# Substitutions in a minibinder against deoxyuridine 5'-triphosphate nucleotidohydrolase

The target was deoxyuridine 5'-triphosphate nucleotidohydrolase from Bacillota.

Target sequence: MQLKVKRLEKSGVPPMPVAYQTEGSAGLDLAAAISEPLEINPGEVILIPTGIAVELPGPEFVGLVFARSGLSTREQLGLANGVGVIDSDYRGEIHAPLYNFGKQPRRIEPGQRVAQLVVMPICRVEVAYVTQLGESRRGEGGFGSTGRLIEPEGNVR

Starting binder sequence: GREKAKAFLRYQERQLRLLYRLLANETSPGVKQIIRDSIADVKYMMEVVAEQNGLEDFLADILQ

In silico complex, binder last:
């Protein structure tokens, strides 16, 4: 299958590569499409342009944008959105919203890898409205309800 | 301030829930590893932000 990639023209910015780093890589590297080094000060969020837009293979797919490995522990930079979601009909430029949660200014170089894209299949569903749901072990007590873990697995004993 | 940091931590907790669901449903070892790394990154970021803002107890509460 193919991912259609449009490389956007930007003054002073070369075309950005989109590639798996190795044959075994699960994610496509995304690079900072900037013309000069960029500084991200402590507490700042900067939308880093990647210079690309994509067309997913169809509505049964989603794009997920993850941070580049090691970015948080080595640079104290993270994605402000945690993980980005690219819907199959999104045709705009992909941005990496880098947040500096450290105490030092951090520098992003032109062409520096800042994120990775995973194209993932999703199940498309037909919505059926019901008045009752079937019983389950978890029931209505999922994670985060009133600040405690669910009863069925962790607290049976 | 502290309210902005609280809102950030609540947002990231929701992103962690998404990441844990993605991990539970994923079968590709390579994609699983990307998801695990992302979970670790988000958790570390949350811990640092909480410490910087005196929100360690708040963080513990929202992660329960």

All structures and changes in binding described here were computed, and none was measured.

## Variant 1

With arginine 17 changed to glutamine, isoleucine 34 to asparagine and glutamine 64 to aspartate, predicted binding weakened sharply. In the binder's second helix, Ile34 had rested against target Ala26, Phe66, Gln116 and Val118, whereas the other two positions had no stable contacts. The variant could not be placed reliably on the target. A polar amide in that largely nonpolar patch was the likeliest cause, although it was not tested alone. The starting design remained the incumbent, the best design so far.

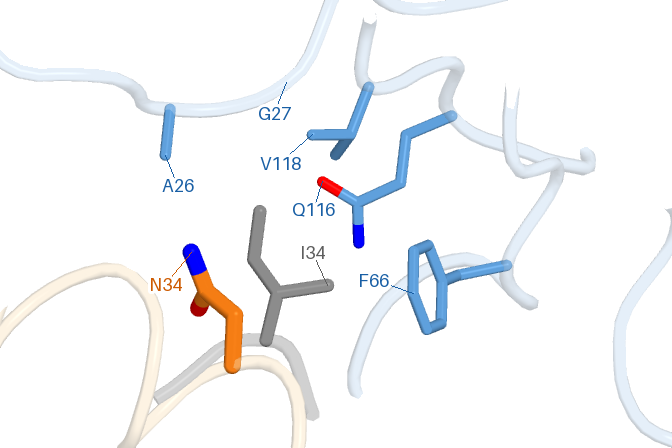
Isoleucine 34 to asparagine, overlaid on the earlier pose near target Ala26, Phe66, Gln116 and Val118, with the old side chain gray, the new one orange and target residues blue. These views use one predicted model apiece and draw its polar contacts as dashes; the discussion ignores those that don't recur across predictions.

## Variant 2

The binder was changed by substituting glutamine 64 to glycine, with no net effect on predicted binding. Neither residue at this C-terminal position made a lasting contact with the target, which probably explained why the side chain was dispensable. The substitution was not kept.

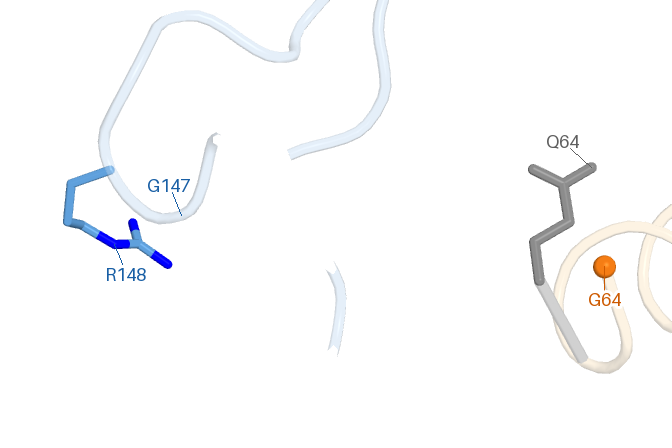
Glutamine 64 to glycine, with target Gly147 and Arg148.

## Variant 3

Next came glutamate 26 to tyrosine, aspartate 41 to proline and aspartate 61 to phenylalanine. Relative to the incumbent, predicted affinity was greatly lowered, and all three were discarded. Binder Asp41 had hydrogen-bonded to target Ser72, Glu26 had only grazed target Met120, and Asp61 had no regular partner. No dependable bound arrangement emerged for the variant. Proline was the chief suspect, since it removed the bonding carboxylate and tends to disrupt helices, but its effect was not isolated.

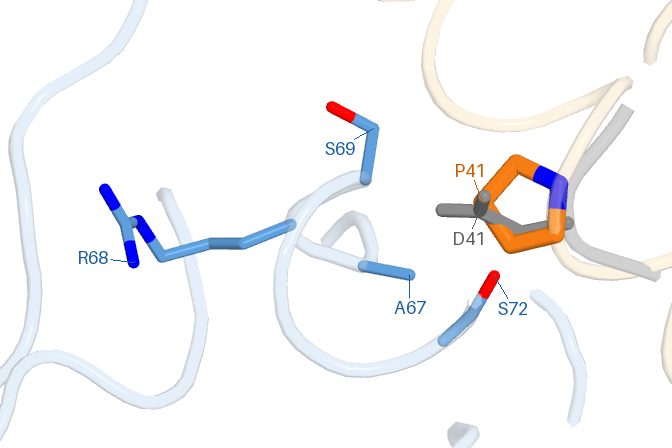
Aspartate 41 to proline, with target Arg68, Ser69 and Ser72.

## Variant 4

When glycine 30 to alanine was engineered into the binder, the target was predicted to find it an essentially unchanged partner. The added methyl group, in the second helix, turned a glancing contact with target Ala26 into steady packing. So small a patch apparently added little, and Gly30 stayed.

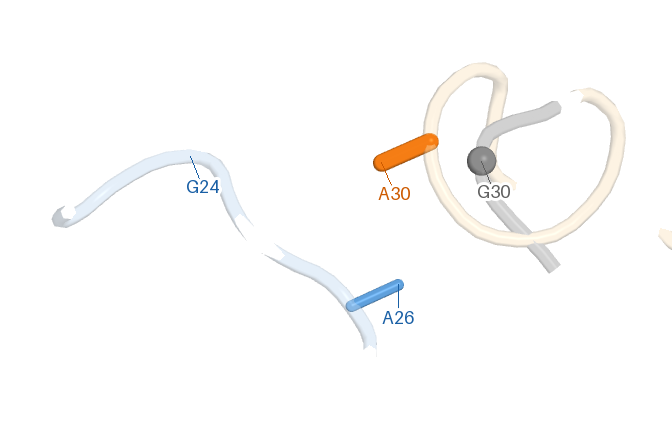
Glycine 30 to alanine, with target Gly24 and Ala26.

## Variant 5

Against the target, phenylalanine 8 to alanine made for a worse predicted binder. From the first helix, Phe8 had leaned against target Tyr99, while alanine maintained no contact. The loss suggested that the meeting of these aromatic rings buried useful surface beyond the reach of a methyl group. Phe8 was retained.

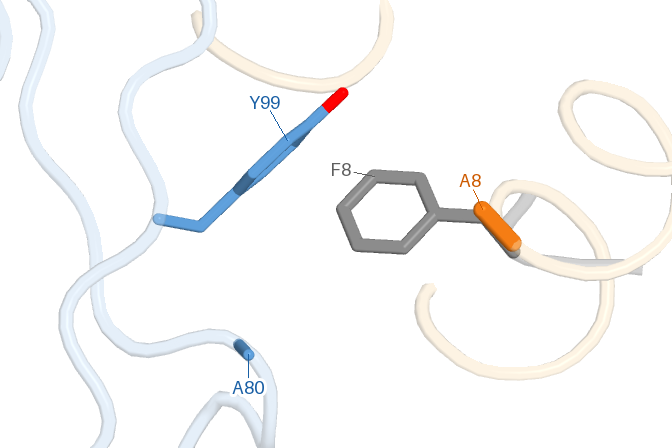
Phenylalanine 8 to alanine, with target Ala80 and Tyr99.

## Variant 6

The predicted binding outcome for leucine 19 to methionine, compared with the incumbent, was a gain. The contacts did not explain it: leucine in the first helix had packed against target Val83, and methionine only brushed that residue. An unbranched, flexible side chain may have been easier to accommodate. This variant became the incumbent.

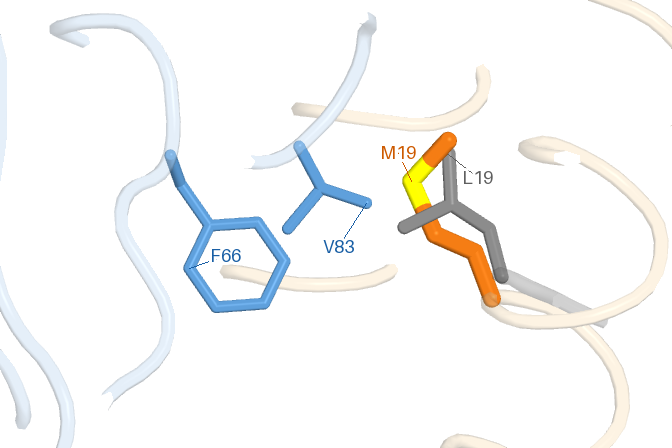
Leucine 19 to methionine, with target Phe66 and Val83.

## Variant 7

With isoleucine 35 changed to tyrosine, modelled binding weakened. Both side chains reached target Phe66 from the second helix, but the surrounding contacts shifted. Binder Met19 and Leu22 gained packing against target Val83 and Met120, respectively, while binder Val31 lost its hold on target Val118. The larger ring may have pushed the helices into a less favorable seating. Ile35 was kept.

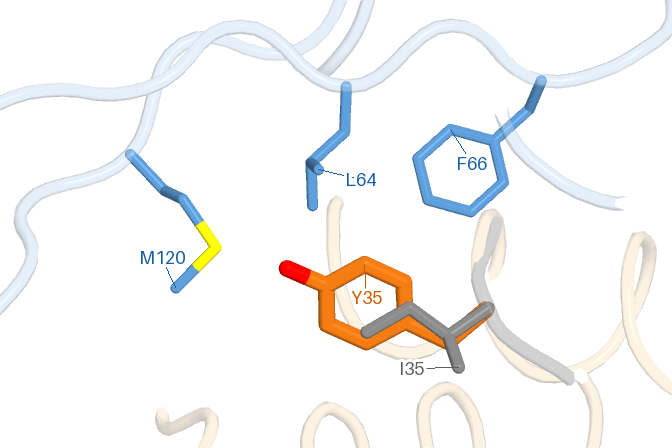
Isoleucine 35 to tyrosine, with target Leu64, Phe66 and Met120.

## Variant 8

The binder was altered from glutamine 52 to lysine, and no appreciable change in computed binding followed. Glutamine, late in the second helix, had hydrogen-bonded to the backbone of target Phe101. Lysine preserved that bond and also reached the backbone of target Gly102. Competition from water and the cost of ordering a long side chain may have offset the addition. The incumbent stood.

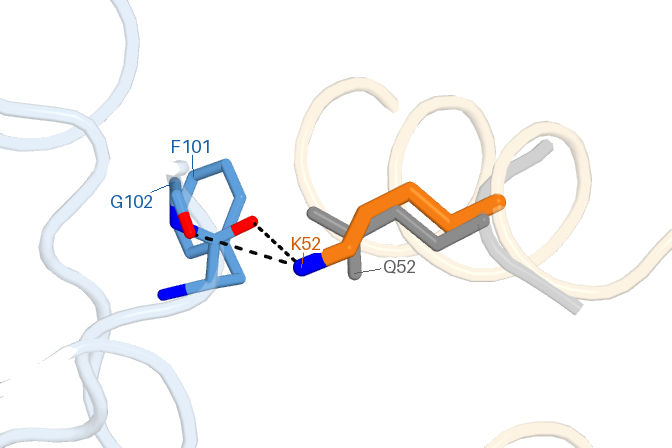
Glutamine 52 to lysine, with target Phe101 and Gly102.

## Variant 9

The next substitution was methionine 45 to arginine. Predicted affinity fell far below that of the incumbent. Met45, in the second helix, had nestled against target Gly78, Tyr99 and Phe101, and the arginine variant had no convincing position on the target. Burying a charge among these uncharged, largely aromatic neighbors was probably too costly. The variant was rejected.

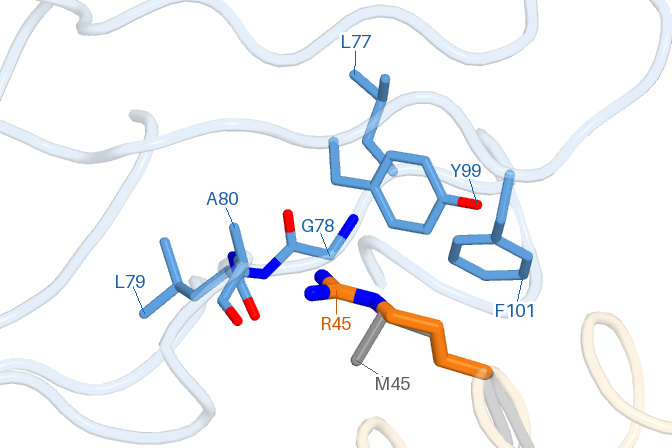
Methionine 45 to arginine, overlaid on the earlier pose near target Gly78, Tyr99 and Phe101.

## Variant 10

When leucine 18 to isoleucine, glycine 30 to glutamine and glutamine 64 to histidine were introduced together, the target was predicted to find the binder a looser partner. Position 18 lost a faint contact with target Val83, Gln30 settled against target Ala26, and His64 skimmed target Gly144. Elsewhere, binder Met19 gained packing against target Gly82 and Val83, and binder Asp37 hydrogen-bonded to target Ser69. These mostly added contacts did not account for the decline, and no single substitution could be blamed. None was carried forward.

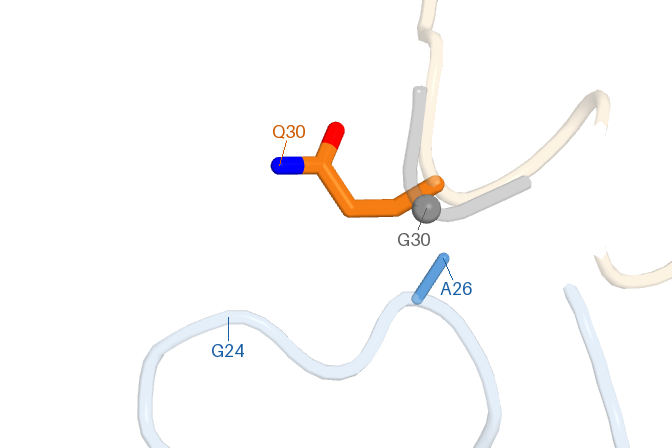
Glycine 30 to glutamine, with target Gly24 and Ala26.

## Variant 11

Against the target, glutamate 26 to threonine made for a binder of about the same predicted strength. In the loop between the first two helices, threonine lay against target Met120, which glutamate had scarcely reached, and binder Met19 gained packing with target Val83. An uncharged side chain was a reasonable neighbor for methionine, but the closer fit brought no evident benefit. Glu26 remained.

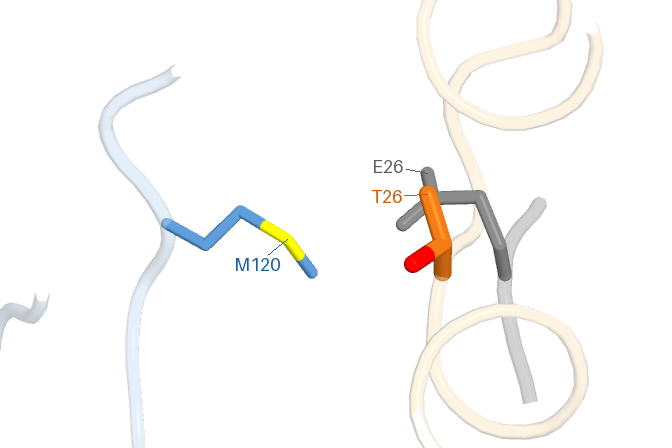
Glutamate 26 to threonine, with target Met120.

## Variant 12

The computed outcome for glutamine 15 to aspartate, set against the incumbent, was a loss of binding. Gln15, in the first helix, had hydrogen-bonded to the backbone of target Asn81. Aspartate instead contacted target Gly82 and bonded to the backbone of target Val83. Binder Met19 also gained packing with target Val83, and binder Asp37 packed and hydrogen-bonded with target Ser69. The target loop probably preferred a longer, neutral amide, which can donate hydrogen bonds as well as accept them. Gln15 was retained.

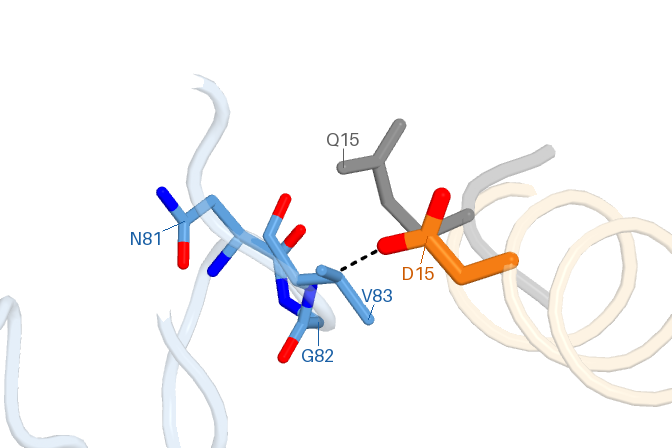
Glutamine 15 to aspartate, with target Asn81, Gly82 and Val83.

## Variant 13

With methionine 45 changed to leucine, predicted binding weakened greatly. Leucine still met target Phe101 but lost target Gly78 and Tyr99. New packing by binder Gln15 against target Asn81, and by binder Met19 against target Gly82 and Val83, did not compensate. Since both arginine and leucine had fared badly, charge alone could not explain this position's sensitivity. The site seemed to need a side chain that was at once nonpolar, long and unbranched, and Met45 stayed.

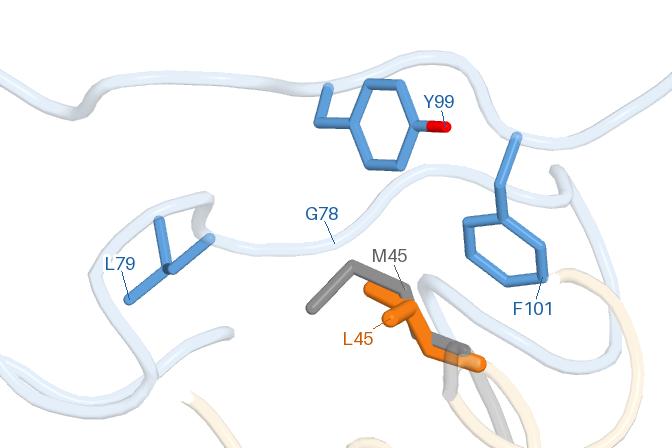
Methionine 45 to leucine, with target Gly78, Tyr99 and Phe101.

## Variant 14

The binder received three substitutions: glutamine 12 to asparagine, glutamine 52 to lysine and asparagine 53 to phenylalanine. What followed was an enhancement of predicted binding. In the first helix, Asn12 kept the hydrogen bond to the backbone of target Ala80 and added one to that of Gly82. Binder Phe8 gained packing against target Ala80, as did binder Gln15 and Met19 against target Val83. Position 52 lost its bond to target Phe101, and neither Lys52 nor Phe53 engaged the target consistently.

The shorter amide at position 12 may have drawn the helix closer to the target loop. Lys52 alone had been neutral, but the contributions within this combination could not be separated. All three passed into the new incumbent.

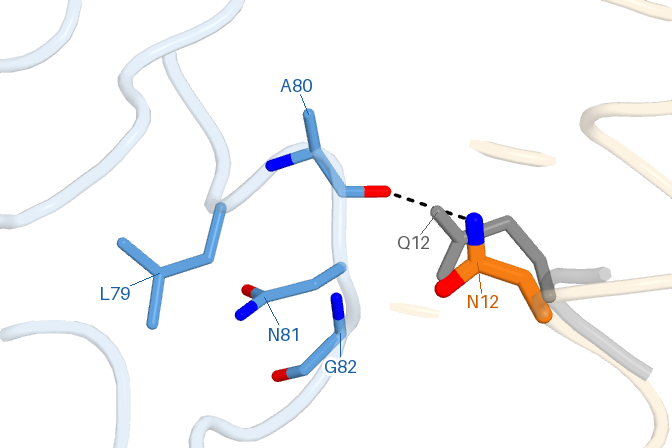
Glutamine 12 to asparagine, with target Ala80, Asn81 and Gly82.

## Variant 15

Leucine 22 to phenylalanine came next. Relative to the incumbent, predicted affinity was raised. Leucine, in the first helix, had packed only against target Leu64, whereas phenylalanine spread across target Val62, Leu64, Met120 and Ile122. The broad ring apparently covered a hydrophobic surface, formed mainly by strands, that leucine had left partly open. The variant became the incumbent.

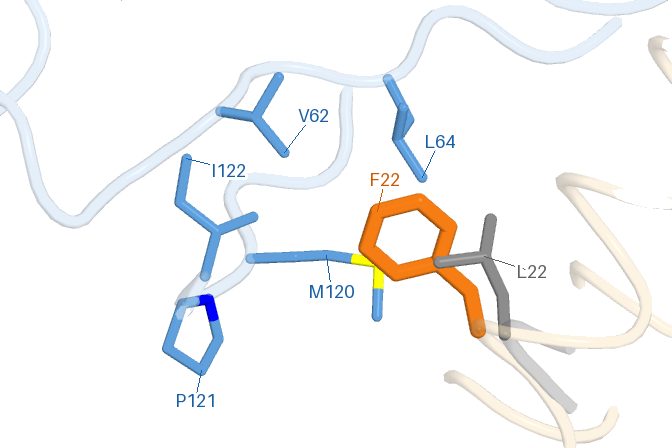
Leucine 22 to phenylalanine, with target Val62, Leu64, Met120 and Ile122.

## Variant 16

When methionine 45 to arginine was engineered into this newer incumbent, the target was predicted to find it a far looser partner. Met45 had by then been touching target Leu79 as well as Gly78, Tyr99 and Phe101, and arginine again left the binder without a reliable placement. The intervening gains evidently could not make up for a mismatch at this site. Methionine was kept.

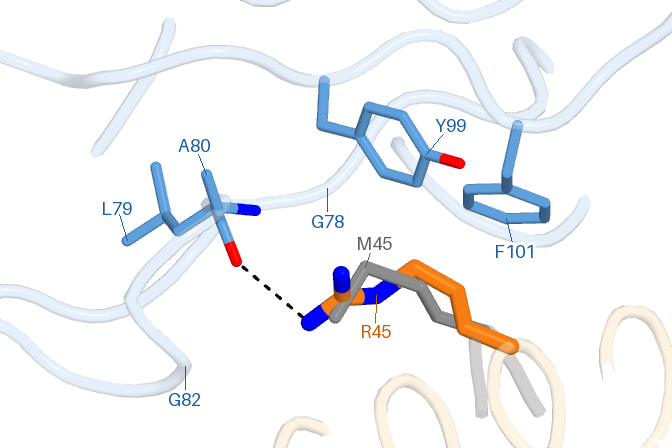
Methionine 45 to arginine, with target Gly78, Leu79, Tyr99 and Phe101.

## Variant 17

Against the target, lysine 4 to arginine made for a binder of essentially unchanged computed affinity. Neither side chain, early in the first helix, held a contact with the target, although binder Val31 gained packing against target Met120. Exchanging one positive charge for another outside the interface appeared to matter little, and the incumbent stood.

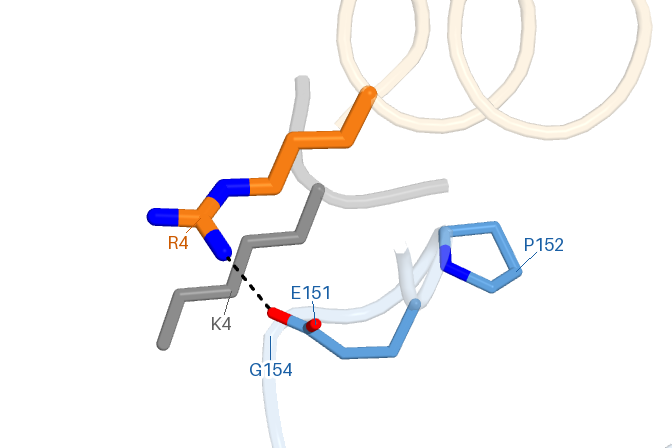
Lysine 4 to arginine, with target Glu151, Pro152 and Gly154.

## Variant 18

The predicted binding outcome for tyrosine 11 to phenylalanine, compared with the incumbent, was a wash. Both rings rested against target Asn81 from the first helix, and binder Val31 again picked up target Met120. Tyr11 had hydrogen-bonded to the backbone of target Asn81 in the starting design but no longer did in the incumbent, which may explain why its hydroxyl was expendable. The substitution was not adopted.

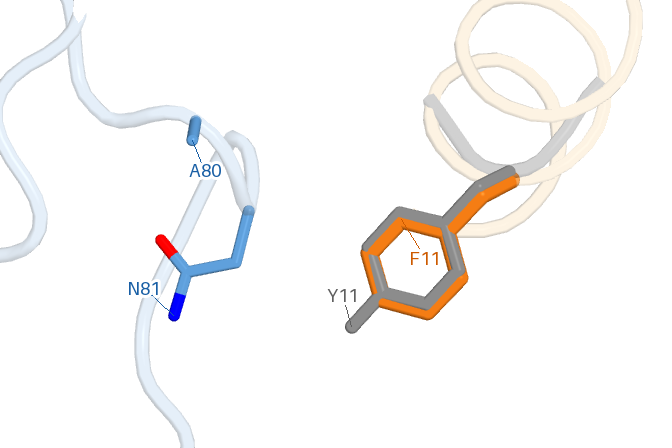
Tyrosine 11 to phenylalanine, with target Ala80 and Asn81.

## Variant 19

With tyrosine 44 changed to methionine, modelled binding held steady. Tyrosine, in the second helix, had lain against target Ser72 and Phe101. Methionine kept the Ser72 contact and exchanged Phe101 for target Thr73, apparently an even trade. Tyr44 remained.

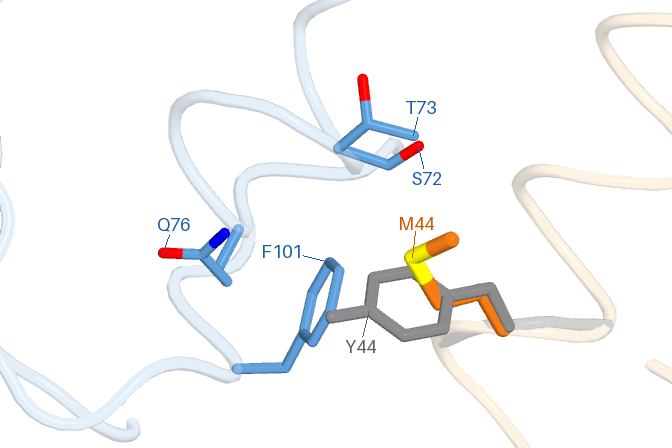
Tyrosine 44 to methionine, with target Ser72, Thr73 and Phe101.

## The final design and the target's preferences

The best design was variant 15, which was predicted to bind far better than the starting design. It carried glutamine 12 to asparagine, leucine 19 to methionine, leucine 22 to phenylalanine, glutamine 52 to lysine and asparagine 53 to phenylalanine.

Final binder sequence: GREKAKAFLRYNERQLRLMYRFLANETSPGVKQIIRDSIADVKYMMEVVAEKFGLEDFLADILQ

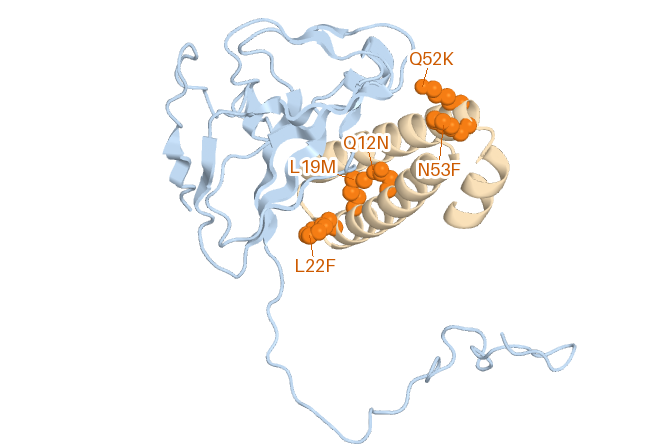
The whole final complex, with the target pale blue, the binder pale orange and side chains that differ from the start as orange spheres.

Along the binder's first helix, the predictions favored aromatic rings at position 8, against target Tyr99, and at position 22, over target Val62, Leu64, Met120 and Ile122. Methionine was preferred to leucine at position 19, which finally lay against target Phe66 and Val83. The backbone of the target loop from Ala80 to Val83 was best served by neutral amides: glutamine at position 15 and, on the evidence of a combined variant only, asparagine at position 12.

Along the second helix, the clearest predicted preference was for methionine at position 45, reaching target Gly78, Leu79, Tyr99 and Phe101. Isoleucine was favored over tyrosine at position 35, beside target Phe66. Combined variants also suggested keeping nonpolar Ile34 on that patch and Asp41 as a hydrogen-bond partner for target Ser72.

The predictions argued against arginine or leucine at binder position 45, aspartate at 15, tyrosine at 35 and removal of the ring at 8, and less certainly against asparagine at 34 and proline at 41. Single substitutions at positions 4, 11, 26, 30, 44, 52 and 64 made little difference, even when they added contacts. Overall, the favored binder matched the shapes of its nonpolar side chains to the target's hydrophobic patches and offered uncharged hydrogen-bond partners to the loop backbone.